Client: The target is bacterial hydroxymyristoyl-ACP dehydratase: MARVTVADNSPWFAGHFPGNPILPGIAQLHMVAGVVAFSRQESLYIHSLNRVKFKKLVRPGEPMQIHVATAGDDNRYSFRITQDNQDVCSGMMSLADKR

The starting nanobody is: QVQLQESGGGLVQAGGSLRLSCAASGSNISIADIGWYRQAPGKLRELVAAIYRNGRTDYADSVKGRFTISRDNAKNTVYLQMNSLKAEDTAVYYCNAKYPNIFYTIEYWGQGTQVTVSS

This is the structural model for those sequences.
Amino acid sequence: MARVTVADNSPWFAGHFPGNPILPGIAQLHMVAGVVAFSRQESLYIHSLNRVKFKKLVRPGEPMQIHVATAGDDNRYSFRITQDNQDVCSGMMSLADKR
Amino acid sequence: QVQLQESGGGLVQAGGSLRLSCAASGSNISIADIGWYRQAPGKLRELVAAIYRNGRTDYADSVKGRFTISRDNAKNTVYLQMNSLKAEDTAVYYCNAKYPNIFYTIEYWGQGTQVTVSS
């Protein structure tokens, strides 16, 4: 489990939304992939997504807990993002090595 | 997996010294900002000392001159030397490692080590 906080000046807030910054769903999925890539010390990309659900909006500077577990093999993961013990996002993803 | 393991806590008399260690595995601390935090019963967790990737350090006012944070990249370990300990230093001490990039910061916490200073 890793704790992740988006930088205040992150490029992900551009255009989302003027005067009301919200972390886009795709950015959350990239953060999940980033945690796995960091833990494995590899460059990994999202290959596929399955059963992704978004339950709560996330704003700048709000920490999140990212939970990841392998789901059958090394390339597939179940994930869940929580904030204050509340579900934010969950689903499955497969990751691929760019090499 | 990234893991932080604290050690070196225990019971010590006021005026004594302890050296805390935070050994990292699964990640390289040379690219991390590392901090020691403490939490006493009924109080909020507070920053005690930090050492940044560039070598700069910060200390809480309550520990300046008594505590020293240092990093040994070859051992992948961060230390907190605690001298002239006082009763108010009694707390659980936590190691924290932050790995920032331009989008976000990934951080990890250790499980904590108890420091108890008796009078």

Consultant: Every structure and change in binding here is predicted, not measured.

Client: How does the nanobody with F103I and E107F fare against the target, compared with the start?

Consultant: It is predicted to fare worse, so the start remains the working design. In the binder's CDR3 loop, F103 rests against target P11 and W12 and has a backbone hydrogen bond to S10, while binder E107 pairs backbones with target R3. The variant has no reliable placement, and this trial cannot separate the swaps.

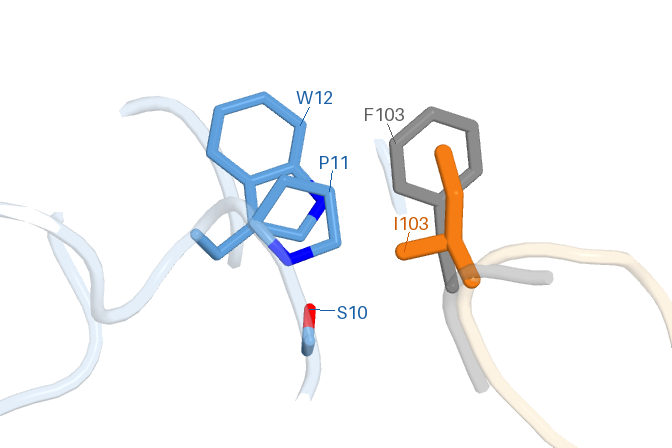
F103I beside target S10, P11 and W12, with the old side chain gray, the new one orange and target residues blue. Throughout, dashed lines are the polar contacts of just the one model drawn; the text goes by what most predictions agree on, which may be fewer bonds.

Client: Do Y99G and Y104D improve binding?

Consultant: No, the prediction is a regression. In CDR3, Y99 lies against target F38, and Y104 against target V4, V6, W12 and M31. Removing both rings may cost nonpolar contact, though the variant's position is uncertain.

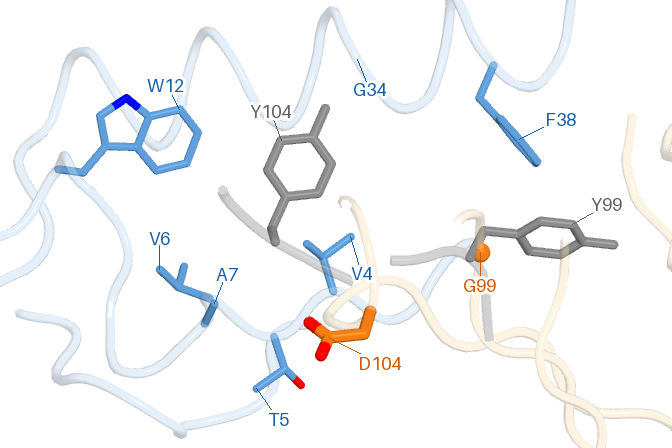
Y104D and Y99G, laid onto the earlier design's pose, near target V6, W12 and F38.

Client: Do Y99D and Y104W make the binder less effective?

Consultant: Yes, less effective in the model. Neither tyrosine's contacts have a trustworthy replacement. Keeping an aromatic ring at binder position 104 is apparently not enough with aspartate at 99.

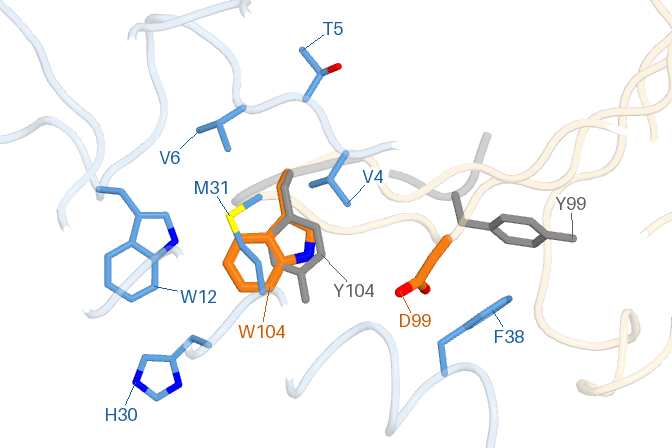
Y104W and Y99D near target W12, M31 and F38.

Client: What would you anticipate from G26M, Y99N and Y104E?

Consultant: A predicted improvement, and this becomes the working design. In CDR1, M26 trades glycine's backbone hydrogen bond to target Q41 for contact with F38, which binder N99 also touches. E104 keeps target V6 and M31, loses V4 and hydrogen-bonds to W12, plausibly through the indole NH.

Elsewhere, binder Q1 and V2 gain target S39, and binder I31 gains target Q41. Binder V2 and S27 leave target F38, and F103 loses its bond to target S10. No single swap can take the credit.

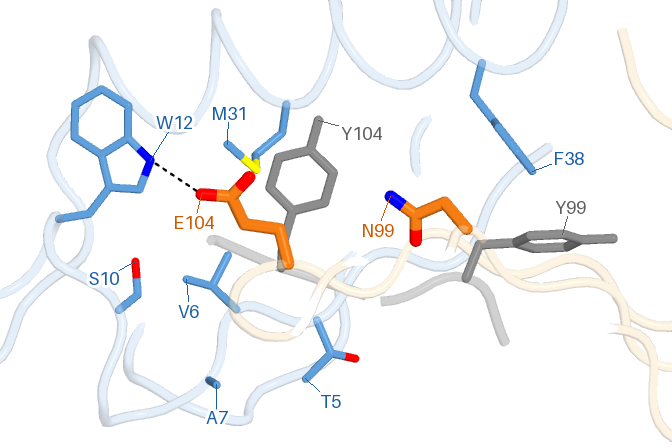
Y104E and Y99N near target V6, W12, M31 and F38.

Client: Which binds more tightly, the working design or a variant with S27Y, E104Q and I106V?

Consultant: The working design, by a wide predicted margin. Its S27 only grazes target R40 and Q41, but E104 bonds to target W12, and I106 nestles among target V4, G34, V35 and F38. Losing the charge or shortening the isoleucine could matter, but the new contacts are unresolved.

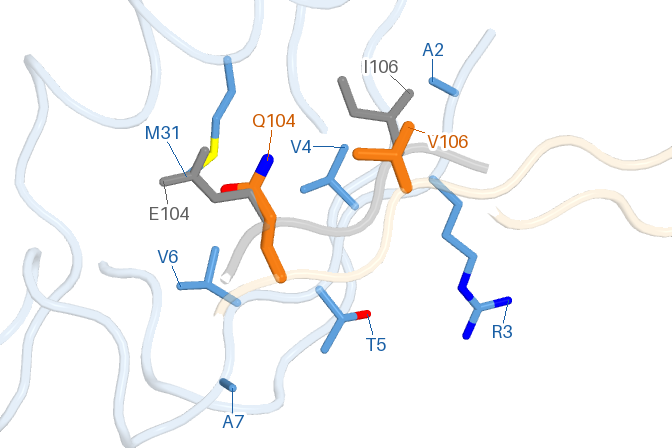
I106V and E104Q near target V4, V6 and M31.

Client: How does the trial of I31E, K98R and E107G fare?

Consultant: Far worse, as modelled, with no dependable pose. Beforehand, I31 meets target Q41, K98 skims target F38, and E107 pairs with target R3. Glycine can still make backbone bonds, but its flexibility might loosen that pairing. The other swaps may contribute too.

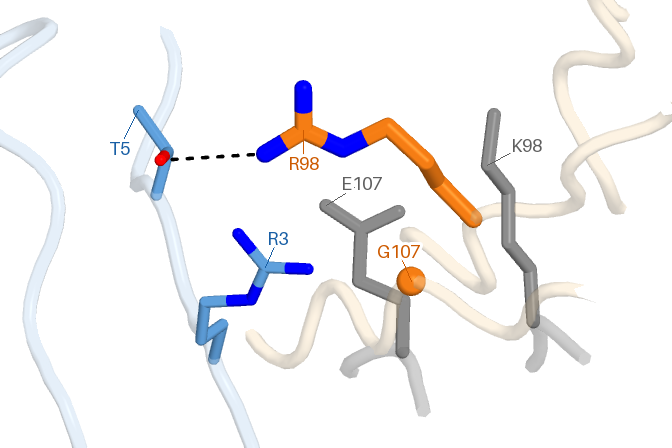
E107G and K98R near target R3 and T5.

Client: Is F103I alone an improvement?

Consultant: Yes, a predicted improvement, and it joins the working design. By now F103 pairs backbones with target A7 and touches N9, S10 and P11. I103 keeps only target A7 and S10, and binder E104 loses target V6, so the contacts don't explain the gain. This casts suspicion on E107F in the first trial, although the surrounding sequence differs.

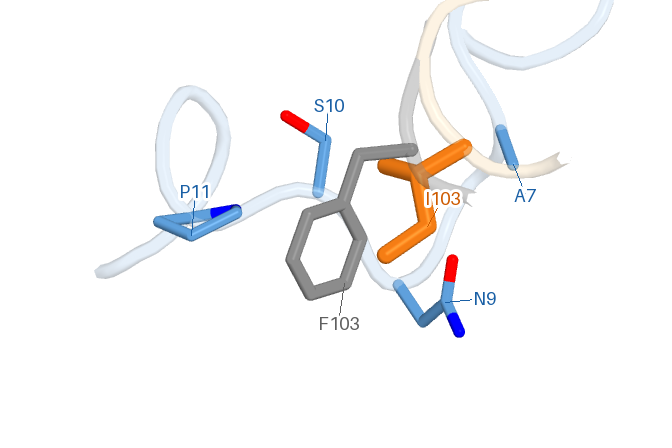
F103I beside target A7, N9, S10 and P11.

Client: Do N99P and I106V make the binder less effective?

Consultant: Yes, far less effective by prediction. N99 and I106 both touch target F38, and the variant cannot be placed reliably. Proline may distort CDR3, while valine may underfill the hydrophobic patch that isoleucine covers.

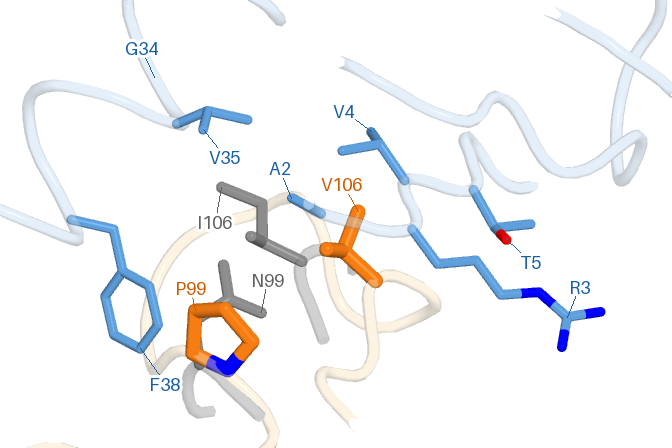
I106V and N99P, laid onto the earlier design's pose, near target V4, G34, V35 and F38.

Client: What would you expect from A32V and I102L?

Consultant: A computed improvement, so both are carried forward. In CDR1, A32 only brushes target F38, whereas the larger valine sits against it. Binder S27 and N28 gain hydrogen bonds to target Q41, while binder I31 leaves F38. CDR3 position 102 hardly reaches target A7 either way, so A32V looks the likelier cause, though it is not isolated.

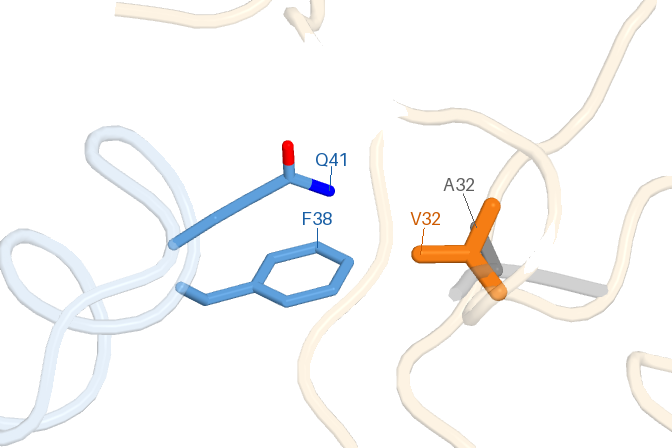
A32V beside target F38 and Q41.

Client: Which binds more tightly, the working design or its I31E and N54D variant?

Consultant: The working design is predicted to, by far. I31 leans on target Q41, while N54 in CDR2 has no lasting contact. The added negative charge may be unfavorable, but there is no credible pose to show how.

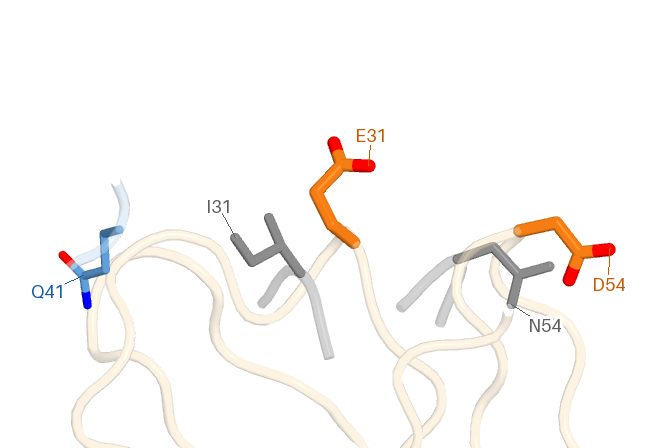
I31E and N54D, with target Q41.

Client: How do I29V, I31E and D33N fare together?

Consultant: Worse, according to the prediction. CDR1 positions 29 and 33 make no consistent target contact before or after, while E31 only grazes target Q41. Isoleucine's nonpolar bulk probably fits better against that glutamine, though the other swaps could alter the loop.

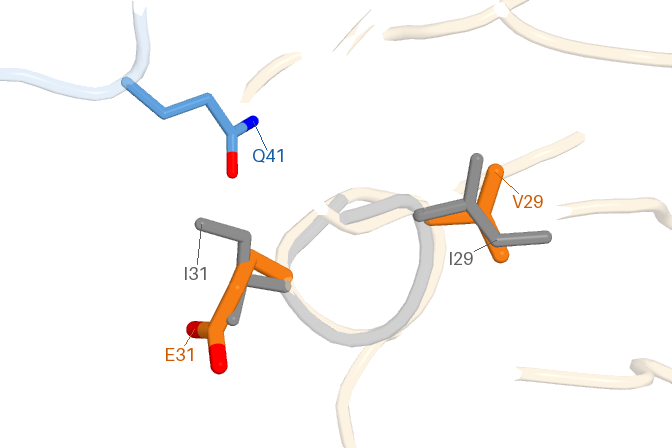
I31E and I29V, with target Q41.

Client: Do N28H, I31Q and Y108F improve binding?

Consultant: No, they give a modelled regression. Binder H28 and Q31 scarcely reach target Q41, and the hydrogen bonds to it from positions 27 and 28 disappear. F108 keeps tyrosine's contacts with target M1, A2 and F38, which suggests the cost lies in CDR1.

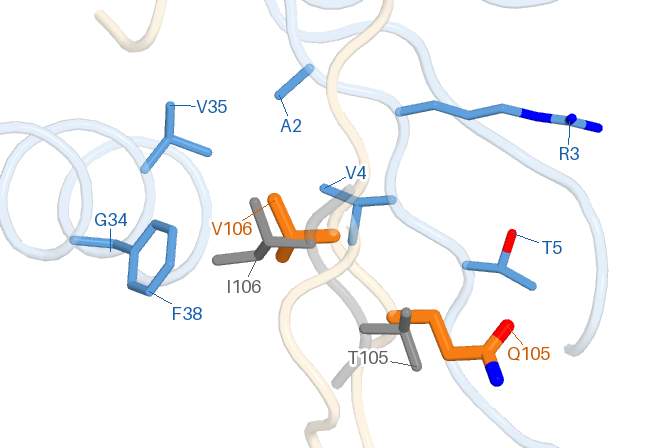
Y108F beside target M1, A2 and F38.

Client: And do T105Q and I106V make the binder less effective?

Consultant: Yes, far less effective by prediction, with no reliable placement. T105 pairs backbones with target T5, which glutamine could also do in principle. I106V again accompanies a large loss, suggesting a poorer fit against target V4, G34, V35 and F38, though it always comes with other swaps.

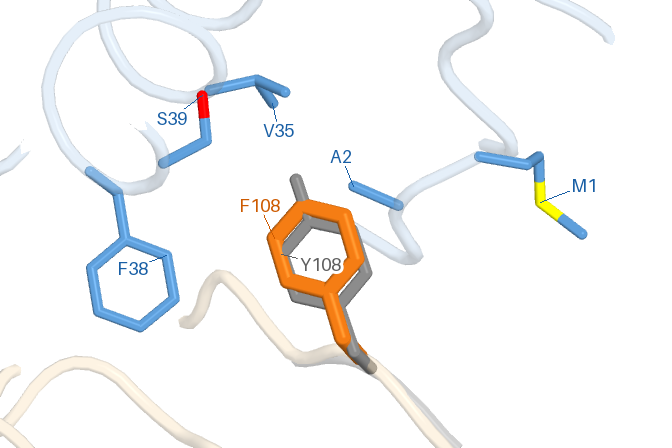
I106V and T105Q near target V4, T5, V35 and F38.

Client: What would you anticipate from I106G and Y108F?

Consultant: A steep predicted decline, with the new contacts uncertain. Phenylalanine at binder position 108 has already preserved its contacts, so suspicion falls on glycine, which strips away the side chain covering target V4, V35 and F38.

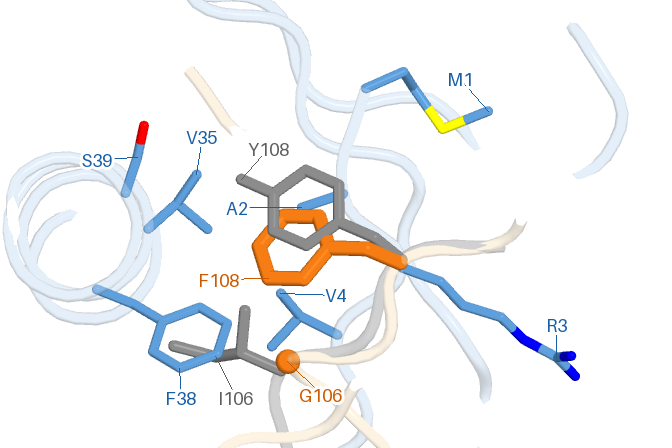
I106G and Y108F, laid onto the earlier design's pose, near target A2, V4, V35 and F38.

Client: Compare I31S, T105I and I106L with the working design: which binds more tightly?

Consultant: The working design, by a large computed margin, and the variant has no convincing pose. Serine offers less surface to target Q41, isoleucine changes the residue paired with target T5, and leucine branches differently from I106. Shape may matter as well as hydrophobicity.

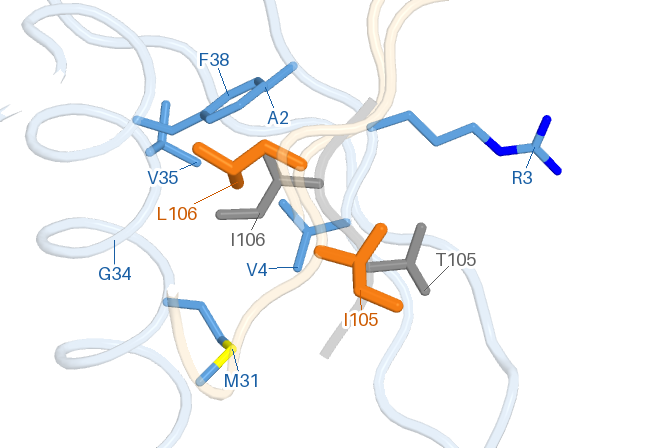
T105I and I106L, laid onto the earlier design's pose, near target V4, G34, V35 and F38.

Client: How does the variant with S27P, N28V and T105I fare?

Consultant: Far worse in the prediction. S27 and N28 hydrogen-bond to target Q41, and T105 to target T5. Proline lacks serine's hydroxyl and backbone NH, so it could disrupt the Q41 bonds, but the variant's position is too uncertain to tell.

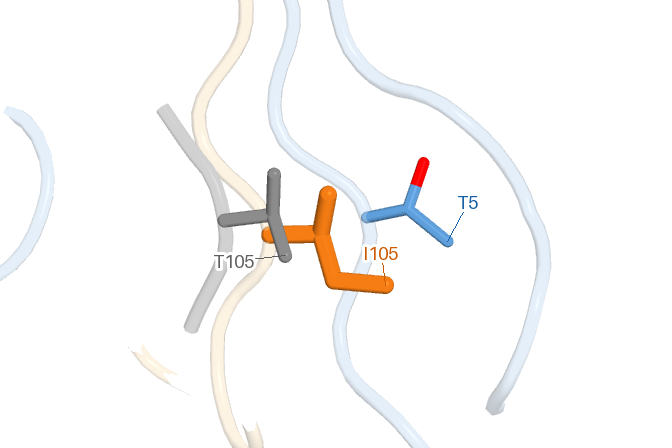
T105I beside target T5.

Client: Which design is best overall?

Consultant: The one carrying G26M, A32V, Y99N, I102L, F103I and Y104E. It is predicted to bind far better than the start, with moderate confidence in its interface: QVQLQESGGGLVQAGGSLRLSCAASMSNISIVDIGWYRQAPGKLRELVAAIYRNGRTDYADSVKGRFTISRDNAKNTVYLQMNSLKAEDTAVYYCNAKNPNLIETIEYWGQGTQVTVSS

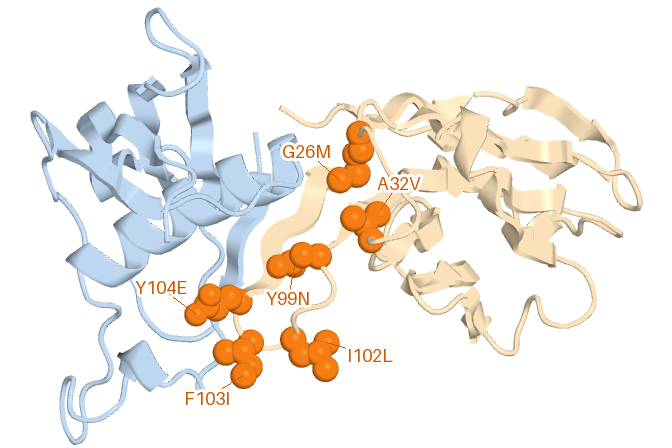
The final complex, with the target pale blue, the binder pale orange and side chains that differ from the start as orange spheres.

Client: What does this target want from a binder?

Consultant: The predictions favor a CDR3 whose positions 103, 105 and 107 pair backbones with target A7, T5 and R3. They favor isoleucine at 103, glutamate at 104 for target W12, isoleucine at 106 between the target's strand and helix, and an aromatic ring at 108. Binder M26, V32 and N99 gather around target F38, while binder S27, N28 and nonpolar I31 hold target Q41.

They disfavor replacing binder I106, T105 or E107, making position 31 polar or charged, and placing proline at 27 or 99. Those warnings all come from combined swaps, so each remains an inference.